# Mutating a minibinder against a YdhG-like domain-containing protein

Our target was a YdhG-like domain-containing protein.

Target sequence: MGKSVHDLLYDIRQLGEMQFRIIEAVRAVTMETIAPLEEEVKYGGILFTSGVQFGGVFAYKEHVSVEFSQGAKLDDRYGLLEGTGKGRRHLKLRSLSDISAKKLAFYLPLALQAARNCA

Starting minibinder, our first template: SLVAAQVKELESLLSEARTAVDKRSKTKEAFEAILKRAKTLLASINISGGQRRAYQIWVESLEYAGYDYDQ

Every structure and outcome here came from computer prediction, and none from a binding experiment.

## Methionine in place of Arg53, tryptophan in place of Tyr64

We began with methionine in place of the binder's Arg53 and tryptophan in place of Tyr64, a variant expected to be a much weaker binder. Methionine still touched the target's Asp11 but lacked arginine's salt bridge. Tryptophan kept tyrosine's contacts and reached the target's Leu47, while the binder's Asp68 lost its salt bridge to the target's Arg88. Either mutation could have been responsible.

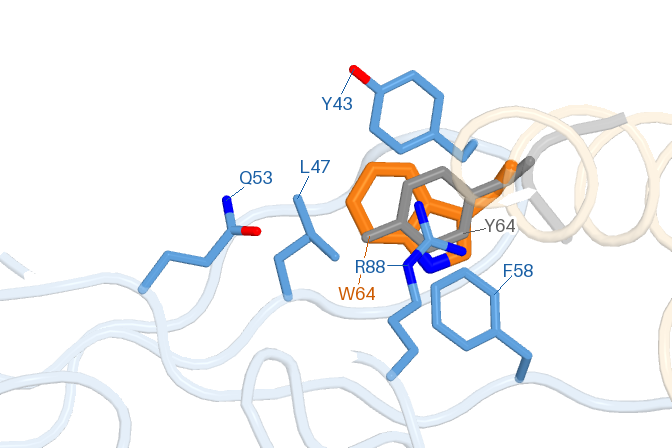
Tryptophan in place of Tyr64 near the target's Tyr43, Leu47, Phe58 and Arg88, with the old side chain gray, the new one orange and target residues blue. Here and below, any dashes link polar atoms that lie close in one sampled model; the discussion ignores those that don't recur across predictions.

## Isoleucine in place of Arg18

With isoleucine in place of Arg18, expected binding hardly moved. Arginine had hydrogen-bonded to the target's Tyr60 and rested against both Tyr60 and His63. Isoleucine kept only the packing on Tyr60, so the rest seemed dispensable. The template stayed.

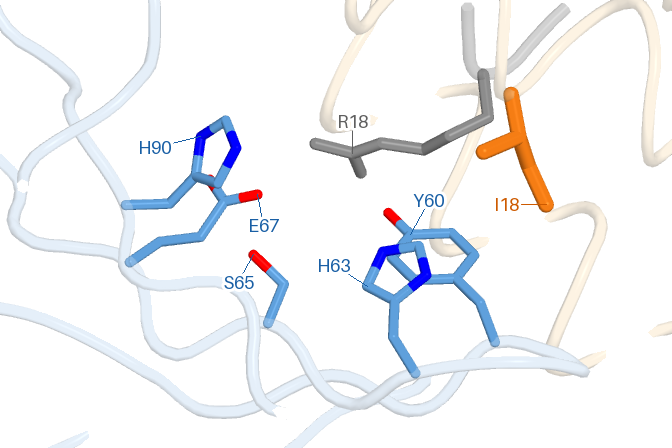
Isoleucine in place of Arg18, near the target's Tyr60 and His63.

## Leucine in place of Arg24

Leucine in place of Arg24, in a binder loop, was expected to bind about equally well. A hydrogen bond to the target's Thr84 became simple packing, apparently an even trade, and the template was unchanged.

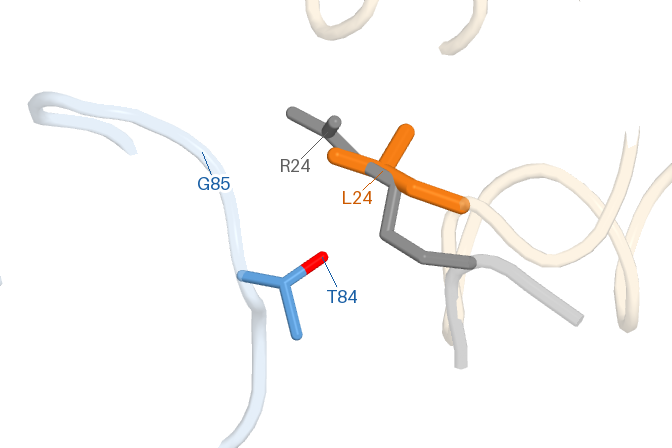
Leucine in place of Arg24, beside the target's Thr84 and Gly85.

## Valine in place of Arg53, proline in place of Ser61

Next came valine in place of Arg53 and proline in place of Ser61, expected to make a weaker binder. Valine could not form the salt bridge to the target's Asp11. Proline, which has no backbone NH and tends to disturb helices, lost serine's hydrogen bonds with the target's Tyr43 and Tyr60. Both losses plausibly mattered.

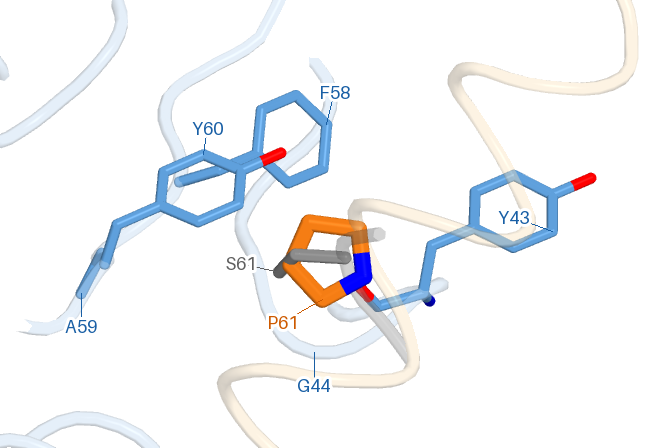
Proline in place of Ser61, near the target's Tyr43, Phe58 and Tyr60.

## Valine in place of Glu60, glutamate in place of Leu62

Valine in place of Glu60, with glutamate in place of Leu62, was expected to be a far weaker binder. No reliable binding position emerged, so we could only reason from the template. There, Glu60 had hydrogen-bonded to the backbone of the target's Gly44, which a valine side chain cannot do, and Leu62 had lain against the target's Tyr60, where a charge might fit poorly.

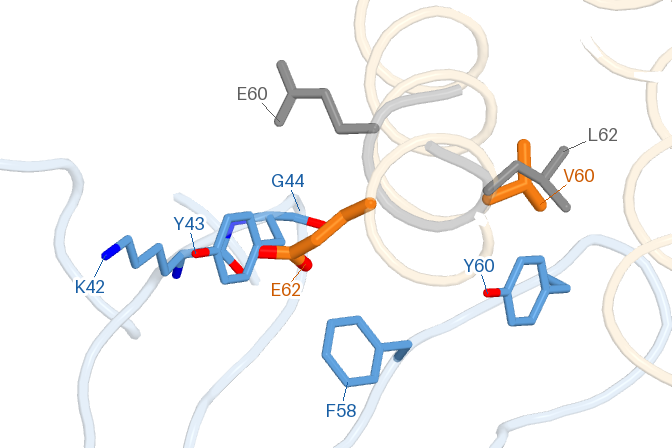
Valine in place of Glu60 and glutamate in place of Leu62, overlaid on the template's pose near the target's Tyr43, Gly44 and Tyr60.

## Phenylalanine in place of Arg53

Phenylalanine in place of Arg53, on its own, gave a much weaker expected binder. The ring touched the target's Asp11 but offered it no positive charge, and the distant salt bridge from the binder's Asp68 to the target's Arg88 also disappeared. This single mutation suggested that Asp11 needed charge pairing as well as contact.

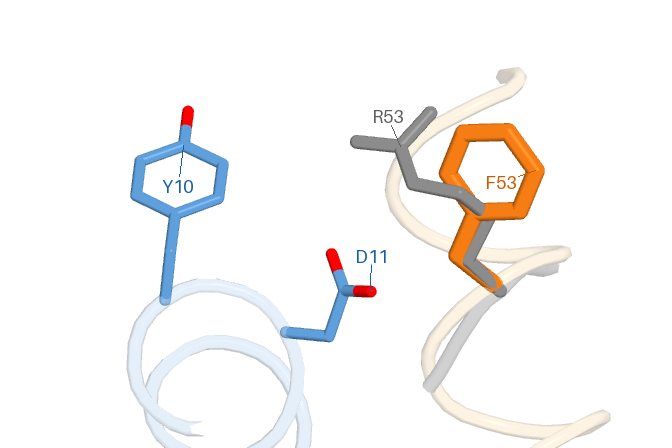
Phenylalanine in place of Arg53, beside the target's Tyr10 and Asp11.

## Glycine in place of Asp22

Glycine in place of Asp22 left expected binding essentially unchanged, and we kept the template. Aspartate's salt bridge to the target's Lys92 vanished, and glycine made no lasting contact. Evidently, not every salt bridge counted equally.

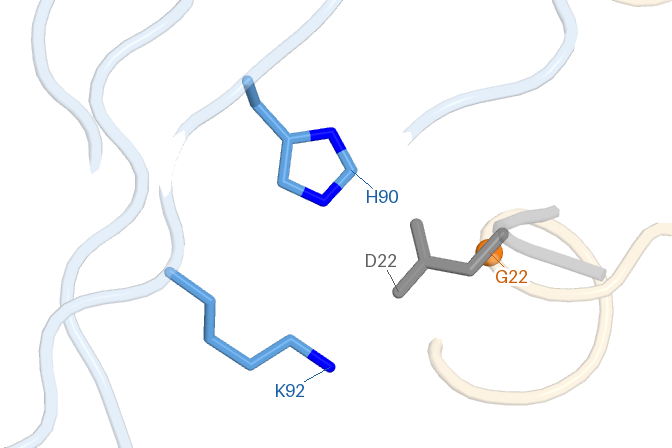
Glycine in place of Asp22, near the target's His90 and Lys92.

## Phenylalanine in place of Arg53, asparagine in place of Asp68

When phenylalanine in place of Arg53 was joined by asparagine in place of Asp68, we expected a far weaker binder. The pair removed the charges that had met the target's Asp11 and Arg88, and the complex could not be modelled with confidence. Phenylalanine alone had already been costly, so asparagine's share was unclear.

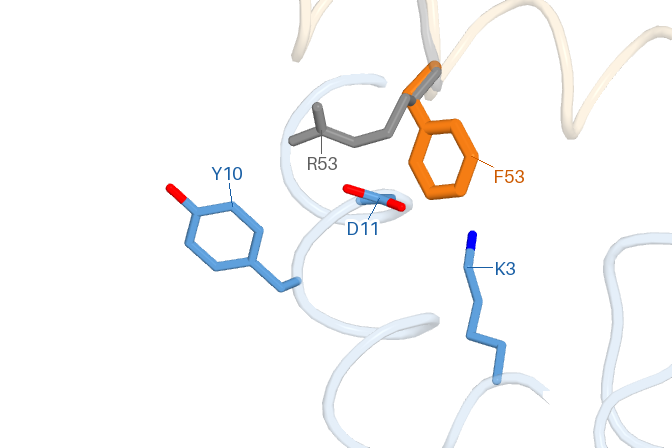
Phenylalanine in place of Arg53, overlaid on the template's pose near the target's Tyr10 and Asp11.

## Threonine in place of Ala54

A weaker binder was expected from threonine in place of Ala54. Alanine had nestled against the target's Gln14 and Leu15, whereas threonine touched only Leu15, and the binder's Ile57 lost contact with the target's Ile12. The larger side chain may have nudged the helices out of their fit.

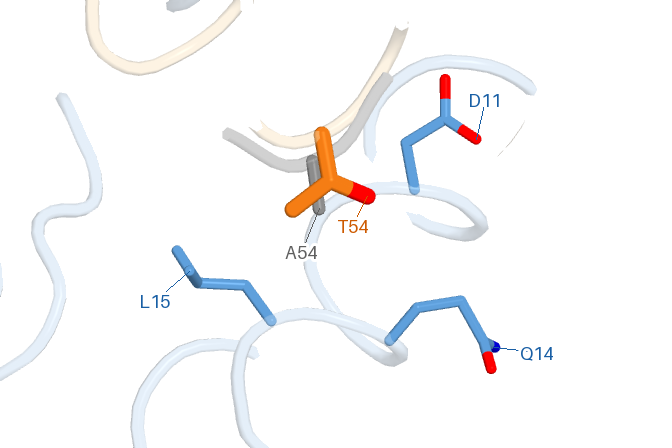
Threonine in place of Ala54, near the target's Gln14 and Leu15.

## Serine in place of Arg18, glutamine in place of Ser61

Serine in place of Arg18, plus glutamine in place of Ser61, was also expected to be a weaker binder. Ser18 made no consistent contact. Gln61 added hydrogen bonds to the backbone of the target's Gly44 and Ala59, but the binder's Trp58 and Leu62 came away from the target's Tyr60. Lost packing around that ring may have outweighed the new bonds.

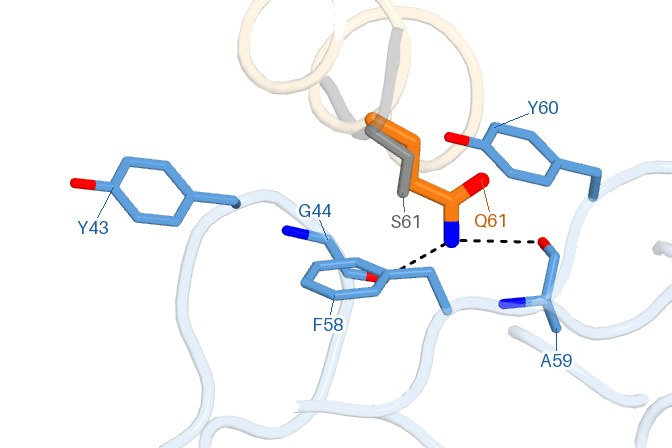
Glutamine in place of Ser61, among the target's Tyr43, Gly44, Phe58, Ala59 and Tyr60.

## Serine in place of Gln71

Serine in place of Gln71 was expected to be neither a stronger nor a weaker binder, so the template stood. Glutamine had leaned on the target's Lys86, and serine only grazed it. The binder's last residue apparently contributed little.

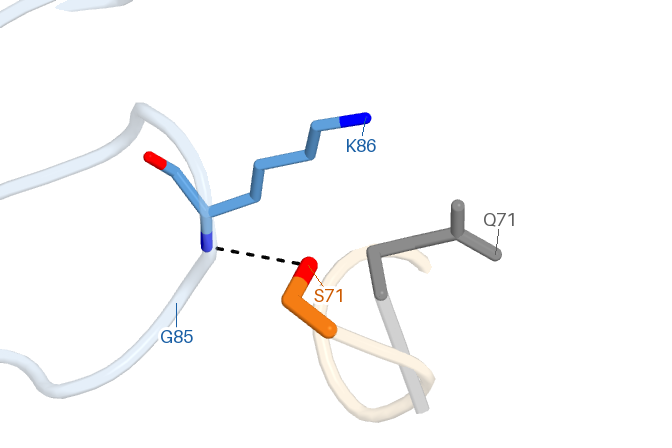
Serine in place of Gln71, near the target's Gly85 and Lys86.

## Tyrosine in place of Arg53, aspartate in place of Glu60

Tyrosine in place of Arg53 and aspartate in place of Glu60 made for a much weaker expected binder. Again, the target's Asp11 lost its salt bridge. Aspartate kept glutamate's charge but, being shorter, no longer reached the target's Gly44. We could not separate the two effects.

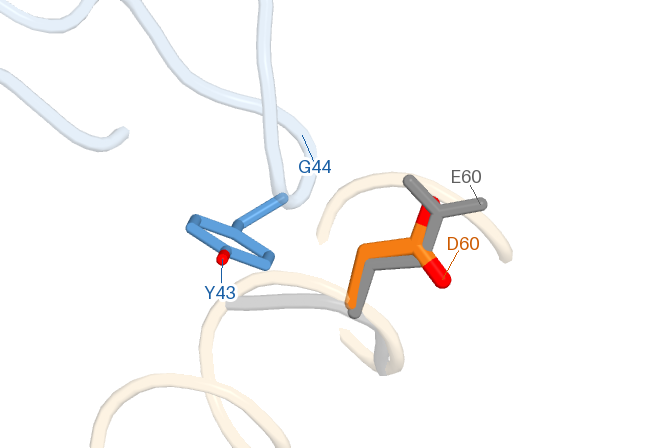
Aspartate in place of Glu60, near the target's Tyr43 and Gly44.

## Lysine in place of Glu11, serine in place of Asp22

With lysine in place of Glu11 and serine in place of Asp22, the variant was expected to be a far weaker binder. Salt bridges to the target's Lys61 and Lys92 both went. Since glycine had been tolerated at position 22, suspicion fell on the new positive charge near the target's Lys61, though that mutation was never tried alone.

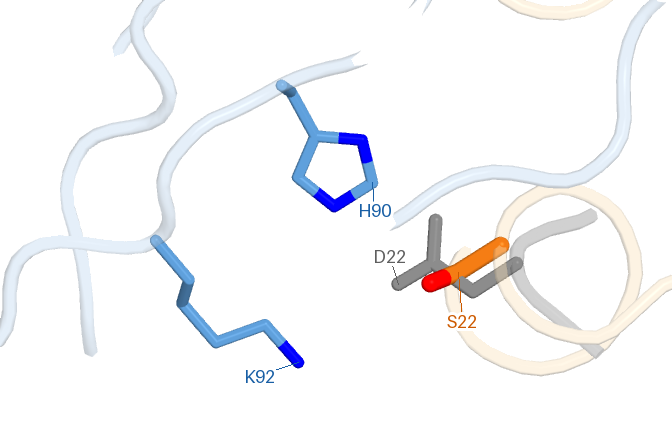
Serine in place of Asp22, near the target's His90 and Lys92.

## Methionine in place of Ala54, valine in place of Ala65

Methionine in place of Ala54, alongside valine in place of Ala65, produced a weaker expected binder. Methionine kept alanine's contacts, and valine reached the target's Glu67. However, hydrogen bonds from the binder's Ser61 and Tyr64 to the target's Tyr60 and Arg88 disappeared, perhaps because the added bulk shifted the binder's third helix.

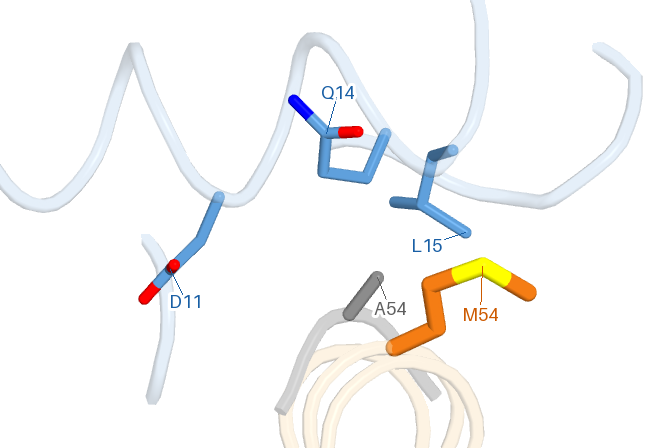
Methionine in place of Ala54, near the target's Asp11, Gln14 and Leu15.

## Valine in place of Ile57

Valine in place of Ile57 was expected to be a stronger binder, and it became the template. Isoleucine had touched the target's Leu8, Asp11, Ile12 and Gly44, while valine kept only Leu8 and Gly44. The contacts did not explain the gain, although a smaller hydrophobic side chain may have let the helix sit more comfortably.

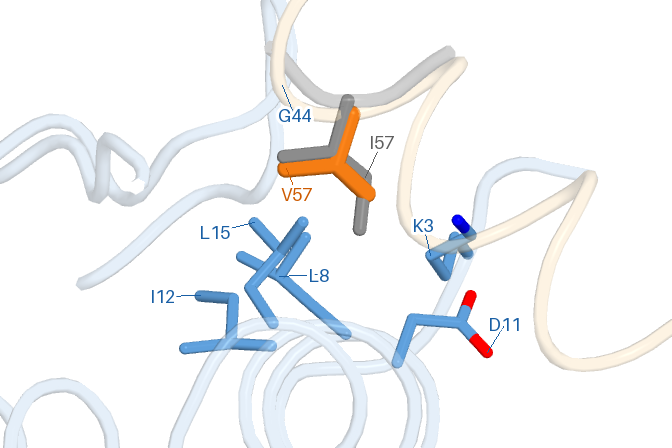
Valine in place of Ile57, near the target's Leu8, Asp11, Ile12, Leu15 and Gly44.

## Alanine in place of Ser12, glutamate in place of Arg18

On that template, alanine in place of Ser12 and glutamate in place of Arg18 gave a much stronger expected binder, and both were carried forward. Position 12 had no stable target contact either way, though alanine generally favors helices. Glutamate kept the packing on the target's Tyr60 and removed a positive charge near its Lys92, possibly easing repulsion.

Elsewhere, the binder's Val57 shifted onto the target's Ile12, and the binder's Glu11 lost its salt bridge to the target's Lys61. Neither mutation could be credited alone.

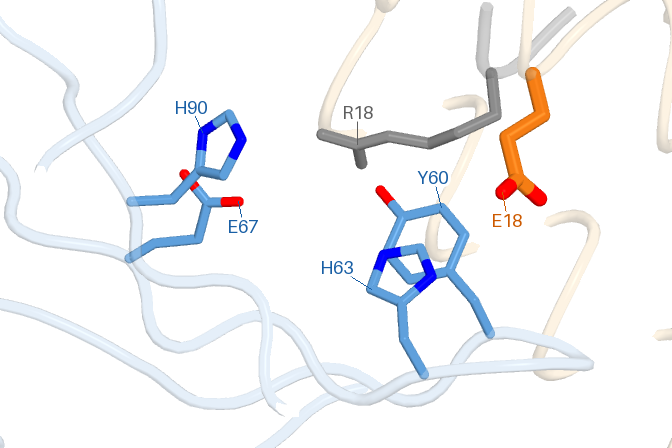
Glutamate in place of Arg18, near the target's Tyr60, His63, Glu67 and His90.

## Lysine in place of Ser61, asparagine in place of Ala65

Lysine in place of Ser61, with asparagine in place of Ala65, was expected to be a much weaker binder than this new template. Lysine formed a salt bridge to the target's Glu67 but sat near its positive Arg88, and lost serine's hydrogen bonds to the target's Ala59 and Tyr60. Asparagine hydrogen-bonded to Tyr60, yet the binder's Leu62 and Tyr64 lost aromatic contacts. Crowding and repulsion were plausible causes.

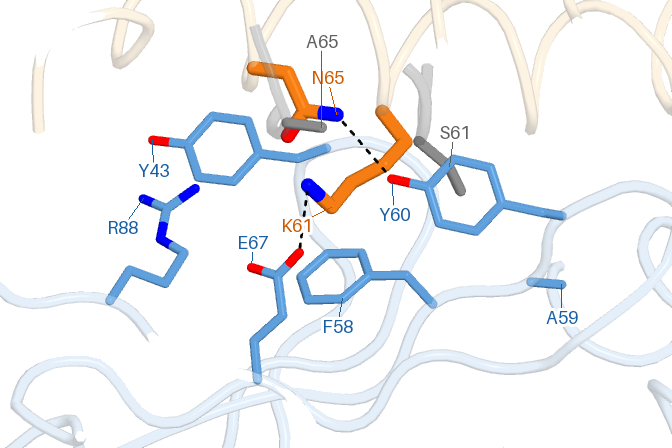
Lysine in place of Ser61 and asparagine in place of Ala65, near the target's Phe58, Tyr60, Glu67 and Arg88.

## Methionine in place of Ala54

Methionine in place of Ala54, now alone, yielded a far weaker expected binder. It still touched the target's Gln14 and Leu15, but the binder's Val57 lost the target's Ile12 and Leu15. As with threonine, extra bulk seemed to spoil the neighboring packing.

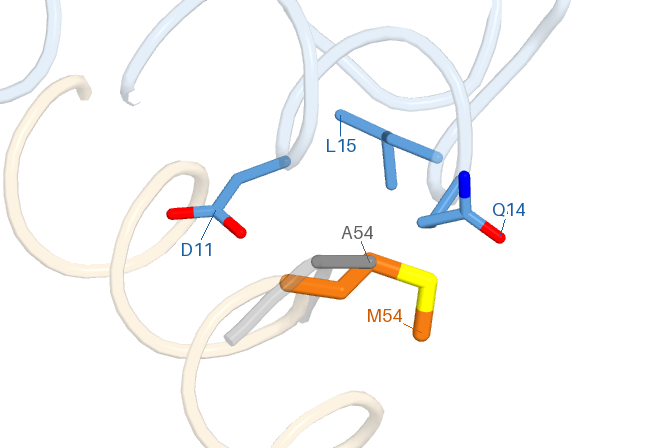
Methionine in place of Ala54, beside the target's Gln14 and Leu15.

## The overall best design

The best design combined alanine in place of Ser12, glutamate in place of Arg18 and valine in place of Ile57. It had a confidently modelled interface and was expected to be a much stronger binder than the start.

Final sequence: SLVAAQVKELEALLSEAETAVDKRSKTKEAFEAILKRAKTLLASINISGGQRRAYQVWVESLEYAGYDYDQ

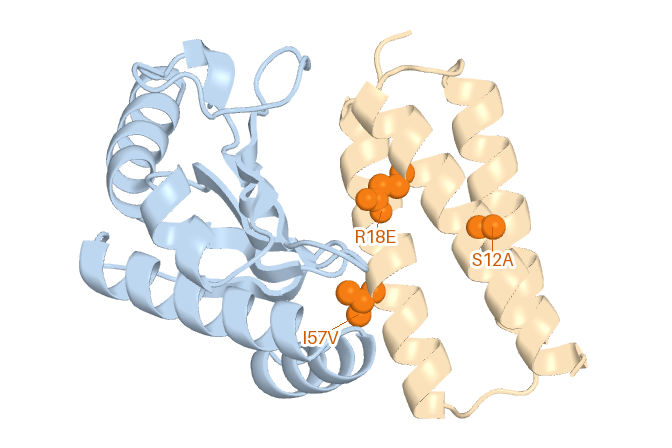
The whole final complex, with the target pale blue, the binder pale orange and the mutated side chains as orange spheres.

## What this target wanted

The predictions favored an interface carried by the binder's third helix. Against the target's Asp11, Ile12, Gln14 and Leu15, they preferred positive Arg53, small Ala54 and compact, hydrophobic Val57. Further along the binder, Glu60 had the length to reach the target's Gly44 backbone, and small Ser61 hydrogen-bonded at its Ala59 and Tyr60, although both were only mutated in pairs.

The binder's Trp58, Leu62, Tyr64 and Tyr67 supplied hydrophobic and aromatic packing around the target's Tyr43, Phe58 and Tyr60. Binder positions 22, 24 and 71 tolerated the single mutations tried, and glutamate at 18 was favored together with alanine at 12.

Above all, the predictions argued against removing the charge at binder position 53 or enlarging position 54. Less certainly, they disfavored proline or long side chains at 61, shorter ones at 60, and lysine at 11. Extra contacts were no guarantee of stronger predicted binding.